Client: My target is an ABM domain-containing protein from Pseudomonadota: MIIRSAVLEGEVPEADRAHFDRQMRETVLPAIRRYPGIRDVKLRWAAEQEAGAPPVYVVFDLHFDSLEAMHQALASEIRQEVRQQLGTIMPLFQGRVYHLVMSQDA

The starting nanobody is: EVQLVESGGGLVQPGRSLTLSCAASGFTGPINGMGWYRQAPGKQRELVAAIADKNTYYADSVKGRFTISRDNAKNSIYLQMNSLRPEDTALYYCAALIWDGDRLNIYWGQGTQVTVSS

Predicted structure:
Amino acid sequence: MIIRSAVLEGEVPEADRAHFDRQMRETVLPAIRRYPGIRDVKLRWAAEQEAGAPPVYVVFDLHFDSLEAMHQALASEIRQEVRQQLGTIMPLFQGRVYHLVMSQDA
Amino acid sequence: EVQLVESGGGLVQPGRSLTLSCAASGFTGPINGMGWYRQAPGKQRELVAAIADKNTYYADSVKGRFTISRDNAKNSIYLQMNSLRPEDTALYYCAALIWDGDRLNIYWGQGTQVTVSS
């Protein structure tokens, strides 16, 4: 099992949080679920930040059977749709986005 | 070199209108989205409006009064600000979002001042 995590490290101003979170849950997440070959996608919201840990806001965990399946999904037109939706959502986010691609042991 | 140039700010009376413009240049990749932010003295910078393809976003405080539009041929955006109020007084910044591989970069202009006062 391959897990591609999109880590949003940073913050959203208080006035924008409700809208940002709603767009992630109701617009971006459903689009990601339509990636070809995707097995699952989970949202993980930061519940607590321990001292010394990076200030993670939210993580998208995309589950694929293999690196090949992941690359096929990322080459699809669905990726362009997701990027277009992010164009009006990500301006609300103050921070950085990075990805971790990890293999999960059985 | 990536550059964002704002114009159209000024001093206006309440109830009047202004149009802000922002032109983007020096980009080598596609611009994913563009937007207008504002920062009043003593406050955090806030997103006012954003546009990406056919999708738009407006802050609740400006819905129905402000309209964002985009000219893709000129890589420019505009903010039509109607029914201006003293609380709209702020330094307005243009911003552009550009994908670099899997990284999303945000680029800022220097800002244009809007002052709404009688």

How does it sit?

Consultant: The structures and binding effects here are predicted, not measured, and may be mistaken. Numbering is sequential along each chain, and residues are the nanobody's unless I say "target".

The nanobody covers a helical stretch of the target. Framework Tyr37 and Leu47, with CDR3's Leu97 and Leu104, gather around target Met90, Pro91 and Leu92. In CDR2, Tyr57 reaches target Asp16 and His19. Elsewhere in CDR3, Trp99 lies against target Arg83 and Leu86, while Asp102 meets a cluster of target arginines.

Client: The first mutant is I106R, at a CDR3 isoleucine with no lasting target contact. Is the effect on affinity positive, negative, or null?

Consultant: Positive, by a large predicted margin, making this the running best. Arg106 hydrogen-bonds to the backbone of target Met90 and Phe93, and Ala50 shifts from target Thr88 to Pro91. Arginine probably has the reach and the donors to engage carbonyls that isoleucine cannot.

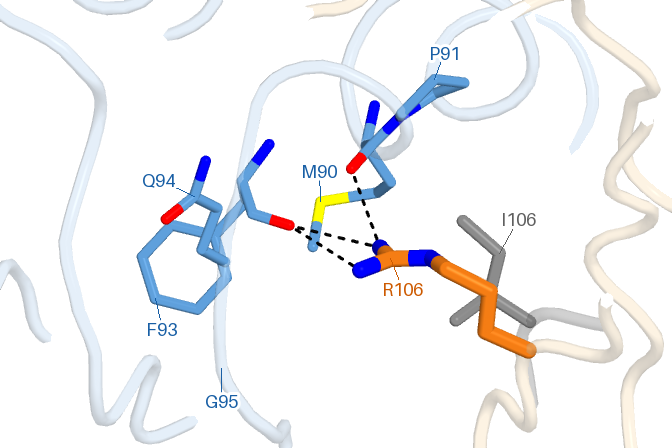
I106R beside target Met90 and Phe93, with the old side chain gray, the new one orange and target residues blue. These views use one predicted model apiece and draw its polar contacts as dashes; the text counts only contacts that most of the models share.

Client: In CDR1, Asn32 hydrogen-bonds to the backbone of target Arg83 and Gly87, and Gly33 grazes that glycine. Does N32Y with G33S help or hurt?

Consultant: Neither, in the predictions, so both are left behind. Tyr32 keeps those bonds and rests against target Arg83, Leu86 and Gly87. Ser33 bonds to target Gly87's backbone, and Arg45's backbone to target Gln94. These added contacts bring no evident benefit.

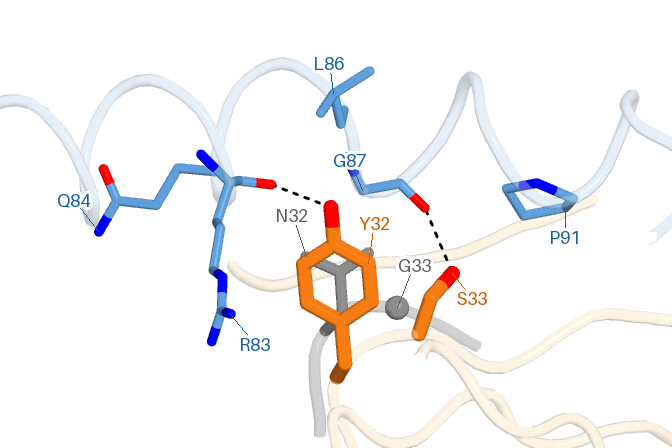
N32Y and G33S near target Arg83, Leu86 and Gly87.

Client: What's the likely effect of I51W, where CDR2's isoleucine only brushes target Thr88?

Consultant: Likely a loss in binding. Tryptophan hardly reaches that threonine either, so the contacts don't explain it. Its bulk may disturb the nanobody's own packing.

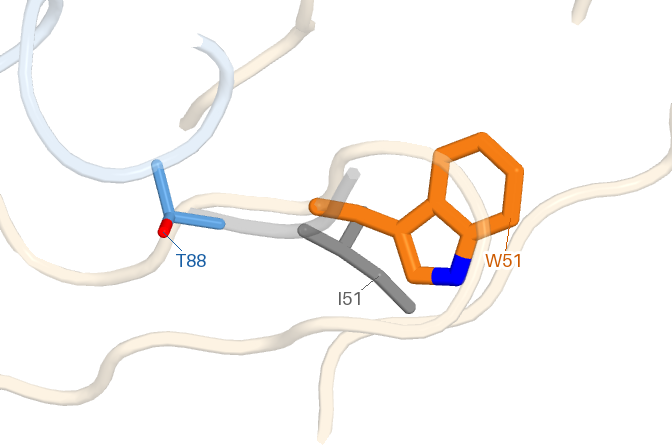
I51W beside target Thr88.

Client: Tyr57 hydrogen-bonds to target Asp16 and leans on target His19 and Leu92. Y57N: keep or toss?

Consultant: Toss; predicted binding worsens sharply, and the mutant has no reliable placement on the target. Asparagine is probably too short to supply both the ring's packing and the distant hydrogen bond.

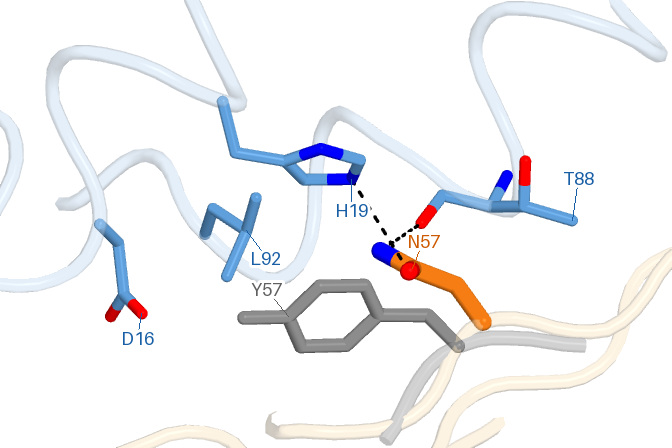
Y57N with target Asp16, His19 and Leu92.

Client: CDR2's Ala52 touches target Gly87, and Trp99 now rests on target Arg83. Is A52Q with W99Y positive, negative, or null for affinity?

Consultant: Null, as computed, so the running best stands. Gln52 touches target Gln84 as well as Gly87, Tyr99 stays on target Arg83, and Asn32 loses its bond to target Gly87. Another aromatic may suffice at 99, though the mutations could offset each other.

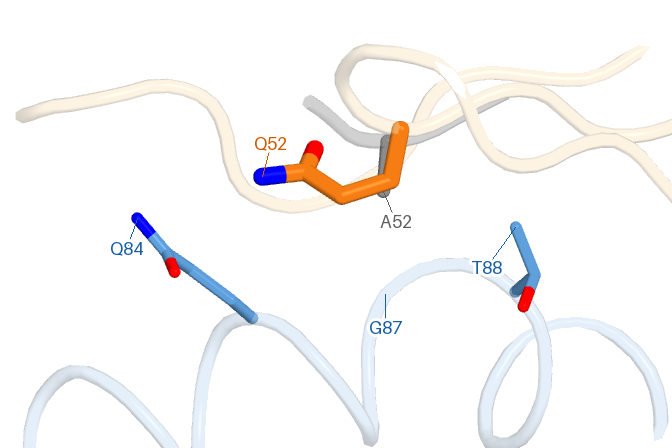
A52Q near target Gln84, Gly87 and Thr88.

Client: Asn32 bonds to the target backbone, and Asp102 forms salt bridges with target Arg4, Arg79 and Arg83. Does N32D with D102E help or hurt?

Consultant: It hurts predicted binding. Asp32 pairs with target Arg83, while Glu102 bridges only to target Arg4 and touches target His99. Gly101's backbone also loses its bond to target Arg83. The longer acid may fit the cluster poorly, but this pair alone can't assign blame.

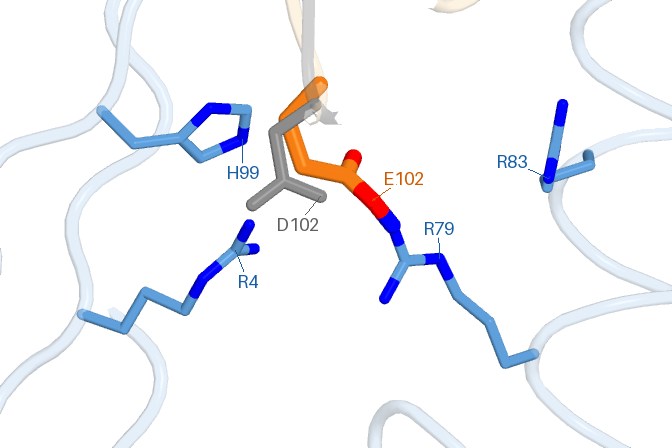
D102E among target Arg4, Arg79, Arg83 and His99.

Client: Leu97 sits against target Met90 and Pro91, and Trp99 against target Arg83. What's the likely effect of L97I with W99M?

Consultant: Likely a large loss in binding. Ile97 retains only target Pro91. Although Met99 touches target Arg83 and Leu86, and Leu104 gains target Val97, Asn32's bonds to the target backbone and Asp102's bridge to target Arg83 disappear. Reshaping these hydrophobic side chains may unsettle neighboring contacts.

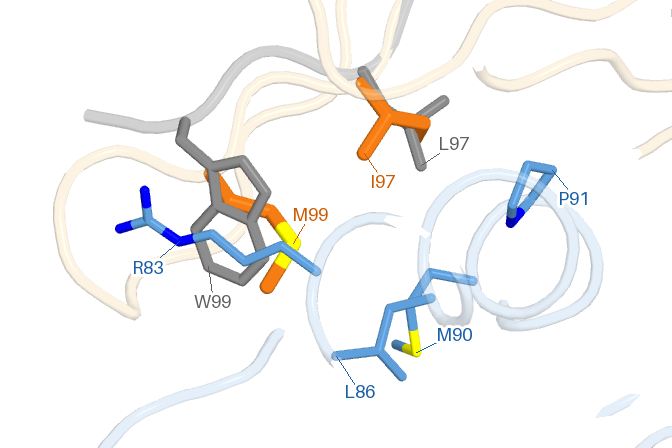
L97I and W99M with target Arg83, Leu86, Met90 and Pro91.

Client: Now N32D alone, at the asparagine bonded to the backbone of target Arg83 and Gly87: keep or toss, binding-wise?

Consultant: Either. Modelled binding is about the same, and Asn32 stays. Asp32 merely skims target Gly87, so those bonds seem dispensable. That points to D102E, alone or in combination, as the trouble in the earlier pair.

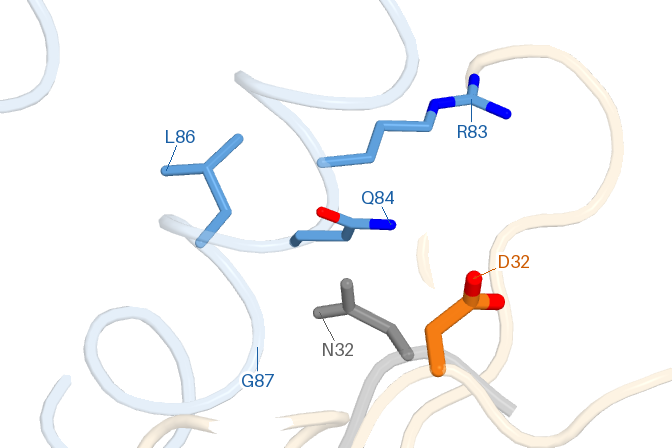
N32D near target Arg83 and Gly87.

Client: Arg106 holds the backbone of target Met90 and Phe93. Is the effect of R106L positive, negative, or null?

Consultant: Negative, with a steep predicted drop and no dependable bound arrangement. Like the original isoleucine, leucine has no side-chain hydrogen-bond donor, which supports the idea that those bonds matter.

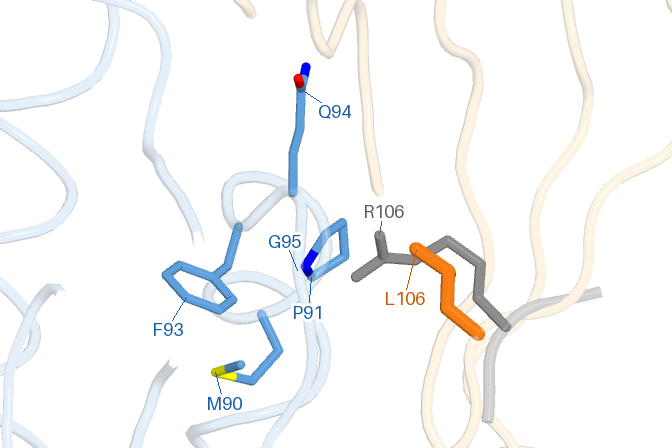
R106L beside target Met90 and Phe93.

Client: Does L97V with D102V help or hurt? The leucine contacts target Met90 and Pro91, and the aspartate the target's arginine cluster.

Consultant: It hurts badly in the prediction, which leaves the docking uncertain. Shorter hydrophobic reach and a missing negative charge could both contribute.

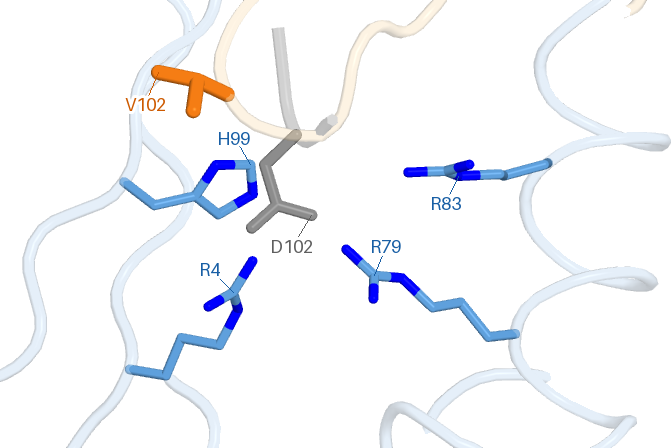
D102V laid onto the earlier design's pose, near target Arg4, Arg79 and Arg83.

Client: Tyr57 meets target Asp16, His19 and Leu92, while Leu104 touches target Met90. What's the likely effect of Y57R with L104I?

Consultant: Likely a large loss in binding, with no trustworthy structure to inspect. Arginine could in principle pair with target Asp16, but like asparagine it lacks the aromatic ring. L104I's share is unknown.

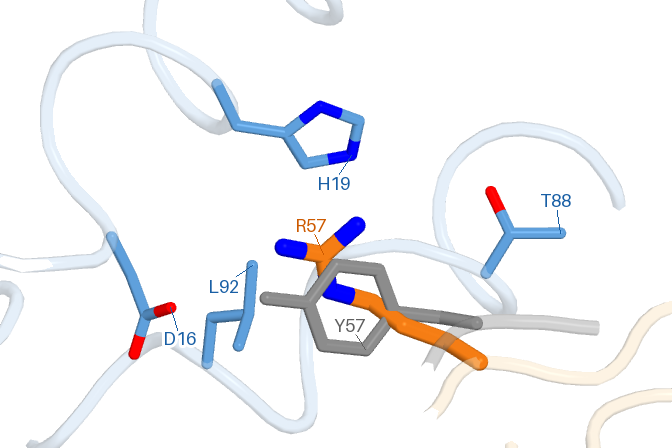
Y57R with target Asp16, His19 and Leu92.

Client: Ile51 scarcely meets target Thr88, and Asp102 pairs with the target arginines. I51F with D102L: keep or toss?

Consultant: Toss; computed binding is far weaker, and no convincing pose emerges. Leucine cannot form salt bridges, and a bulky aromatic at 51 is already suspect, so either mutation could be responsible.

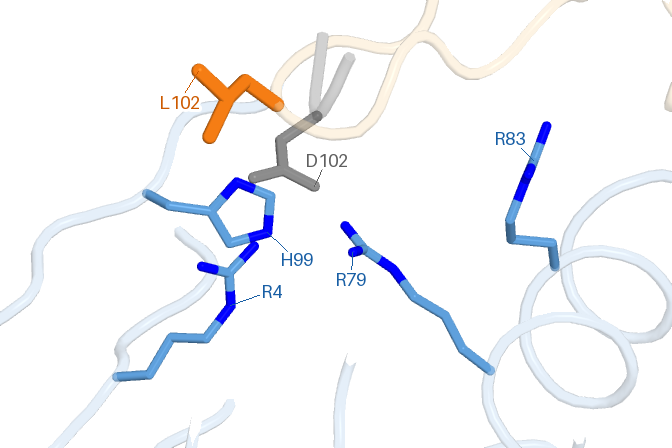
D102L among target Arg4, Arg79, Arg83 and His99.

Client: Gly33 grazes target Gly87, and CDR3's Ile98 has no persistent target contact. Is G33S with I98V positive, negative, or null?

Consultant: Positive. Predicted affinity improves, and both join I106R in the running best. Ser33 nestles against target Gly87 and bonds to its backbone, while Asn32 loses its bond there. Val98 stays off the target. Serine offers the visible explanation, but it brings no gain alongside N32Y, and valine could act through loop shape, so neither earns sole credit.

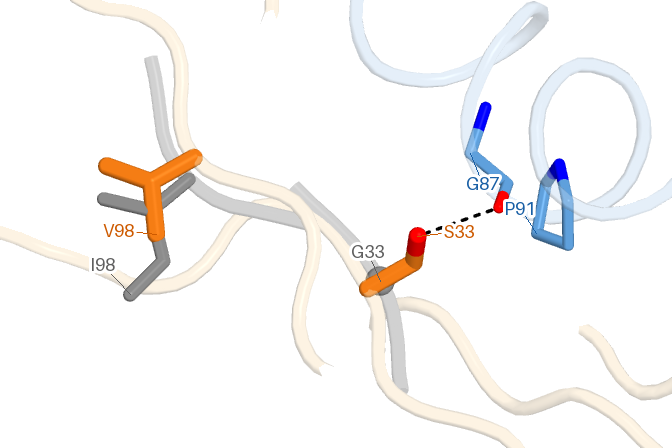
G33S and I98V with target Gly87 and Pro91.

Client: Asp102 now bridges target Arg4 and Arg79, and meets target His99 through packing and a backbone hydrogen bond. Arg106 still holds the target backbone. Does D102T with R106M help or hurt?

Consultant: It's predicted to hurt greatly. Thr102 keeps only the packing against target His99, Met106 makes no stable contact, and Ala50 leaves target Pro91. Removing two polar anchors together probably explains it.

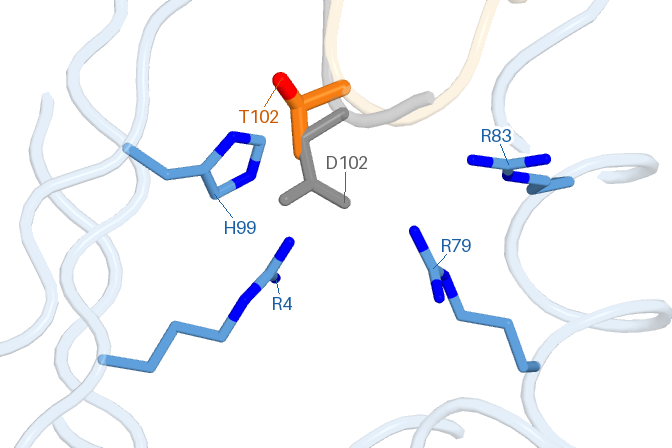
D102T near target Arg4, Arg79 and His99.

Client: What's the likely effect of G29Y, at a CDR1 glycine with no regular target contact?

Consultant: Likely no real change, so Gly29 stays. Tyrosine finds no partner either, presumably because this position lies outside the interface.

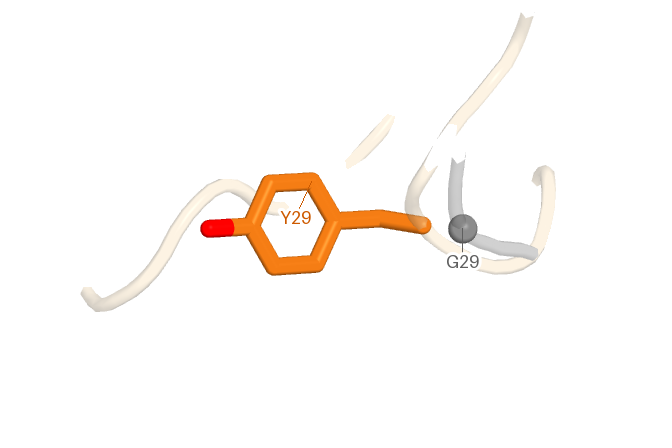
G29Y, with no target residue close enough to draw.

Client: Trp99 currently lies against target Arg83 and Leu86. W99E: keep or toss?

Consultant: Toss; binding is expected to worsen. Glu99 touches target Arg83 and forms a salt bridge with it, but gives up target Leu86. Packing is also lost between Asp102 and target His99, and between Leu104 and target Met90. A charge pair apparently can't replace the broad ring.

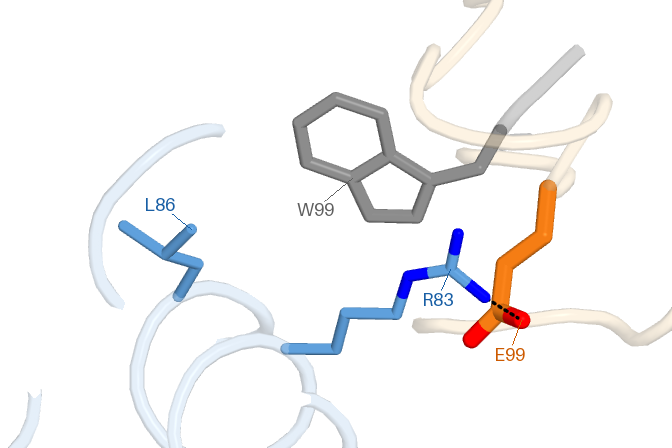
W99E beside target Arg83 and Leu86.

Client: Ser33 bonds to target Gly87's backbone, and Trp99 covers target Arg83 and Leu86. Is S33D with W99Y positive, negative, or null?

Consultant: Negative for predicted affinity. Asp33 touches target Gly87 and Pro91 and bonds to target Thr88's backbone, while Tyr99 keeps only target Arg83. Ala50 and Tyr57 gain contact with target Thr88, but Asn32 loses its bond to target Arg83. Since W99Y is tolerated alongside A52Q, I suspect the cost of burying aspartate, though neither mutation is isolated.

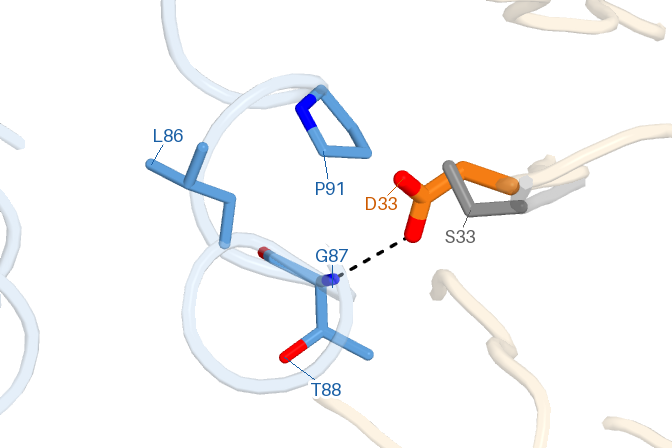
S33D near target Gly87, Thr88 and Pro91.

Client: Which design comes out best overall?

Consultant: The one carrying G33S, I98V and I106R: EVQLVESGGGLVQPGRSLTLSCAASGFTGPINSMGWYRQAPGKQRELVAAIADKNTYYADSVKGRFTISRDNAKNSIYLQMNSLRPEDTALYYCAALVWDGDRLNRYWGQGTQVTVSS

It is predicted to bind far better than the start, with moderate confidence in the modelled interface.

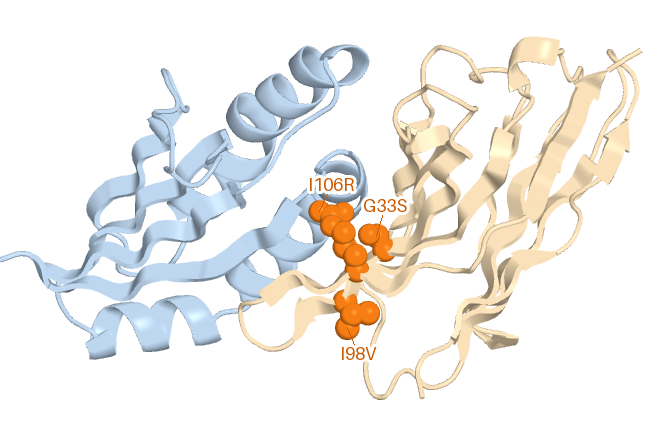
The final complex, with the target pale blue, the binder pale orange and side chains that differ from the start as orange spheres.

Client: So what does this target want from a binder?

Consultant: The predictions favor polar anchors around a hydrophobic center. The clearest preferences are arginine at 106, donating hydrogen bonds to the backbone of target Met90 and Phe93, and tyrosine at 57, combining ring packing with a bond to target Asp16. An aromatic at 99 suits target Arg83, with tryptophan also reaching target Leu86.

On evidence from paired mutations only, they also favor aspartate at 102 facing the target arginines, leucines at 97 and 104 against target Met90, and a small, neutral residue such as serine at 33.

They argue against hydrophobic replacements at 102 or 106, bulky aromatics at 51, losing the ring at 57, and acids at 99 or possibly 33. Positions 29 and 32 look more forgiving, and extra contacts alone don't ensure better predicted binding.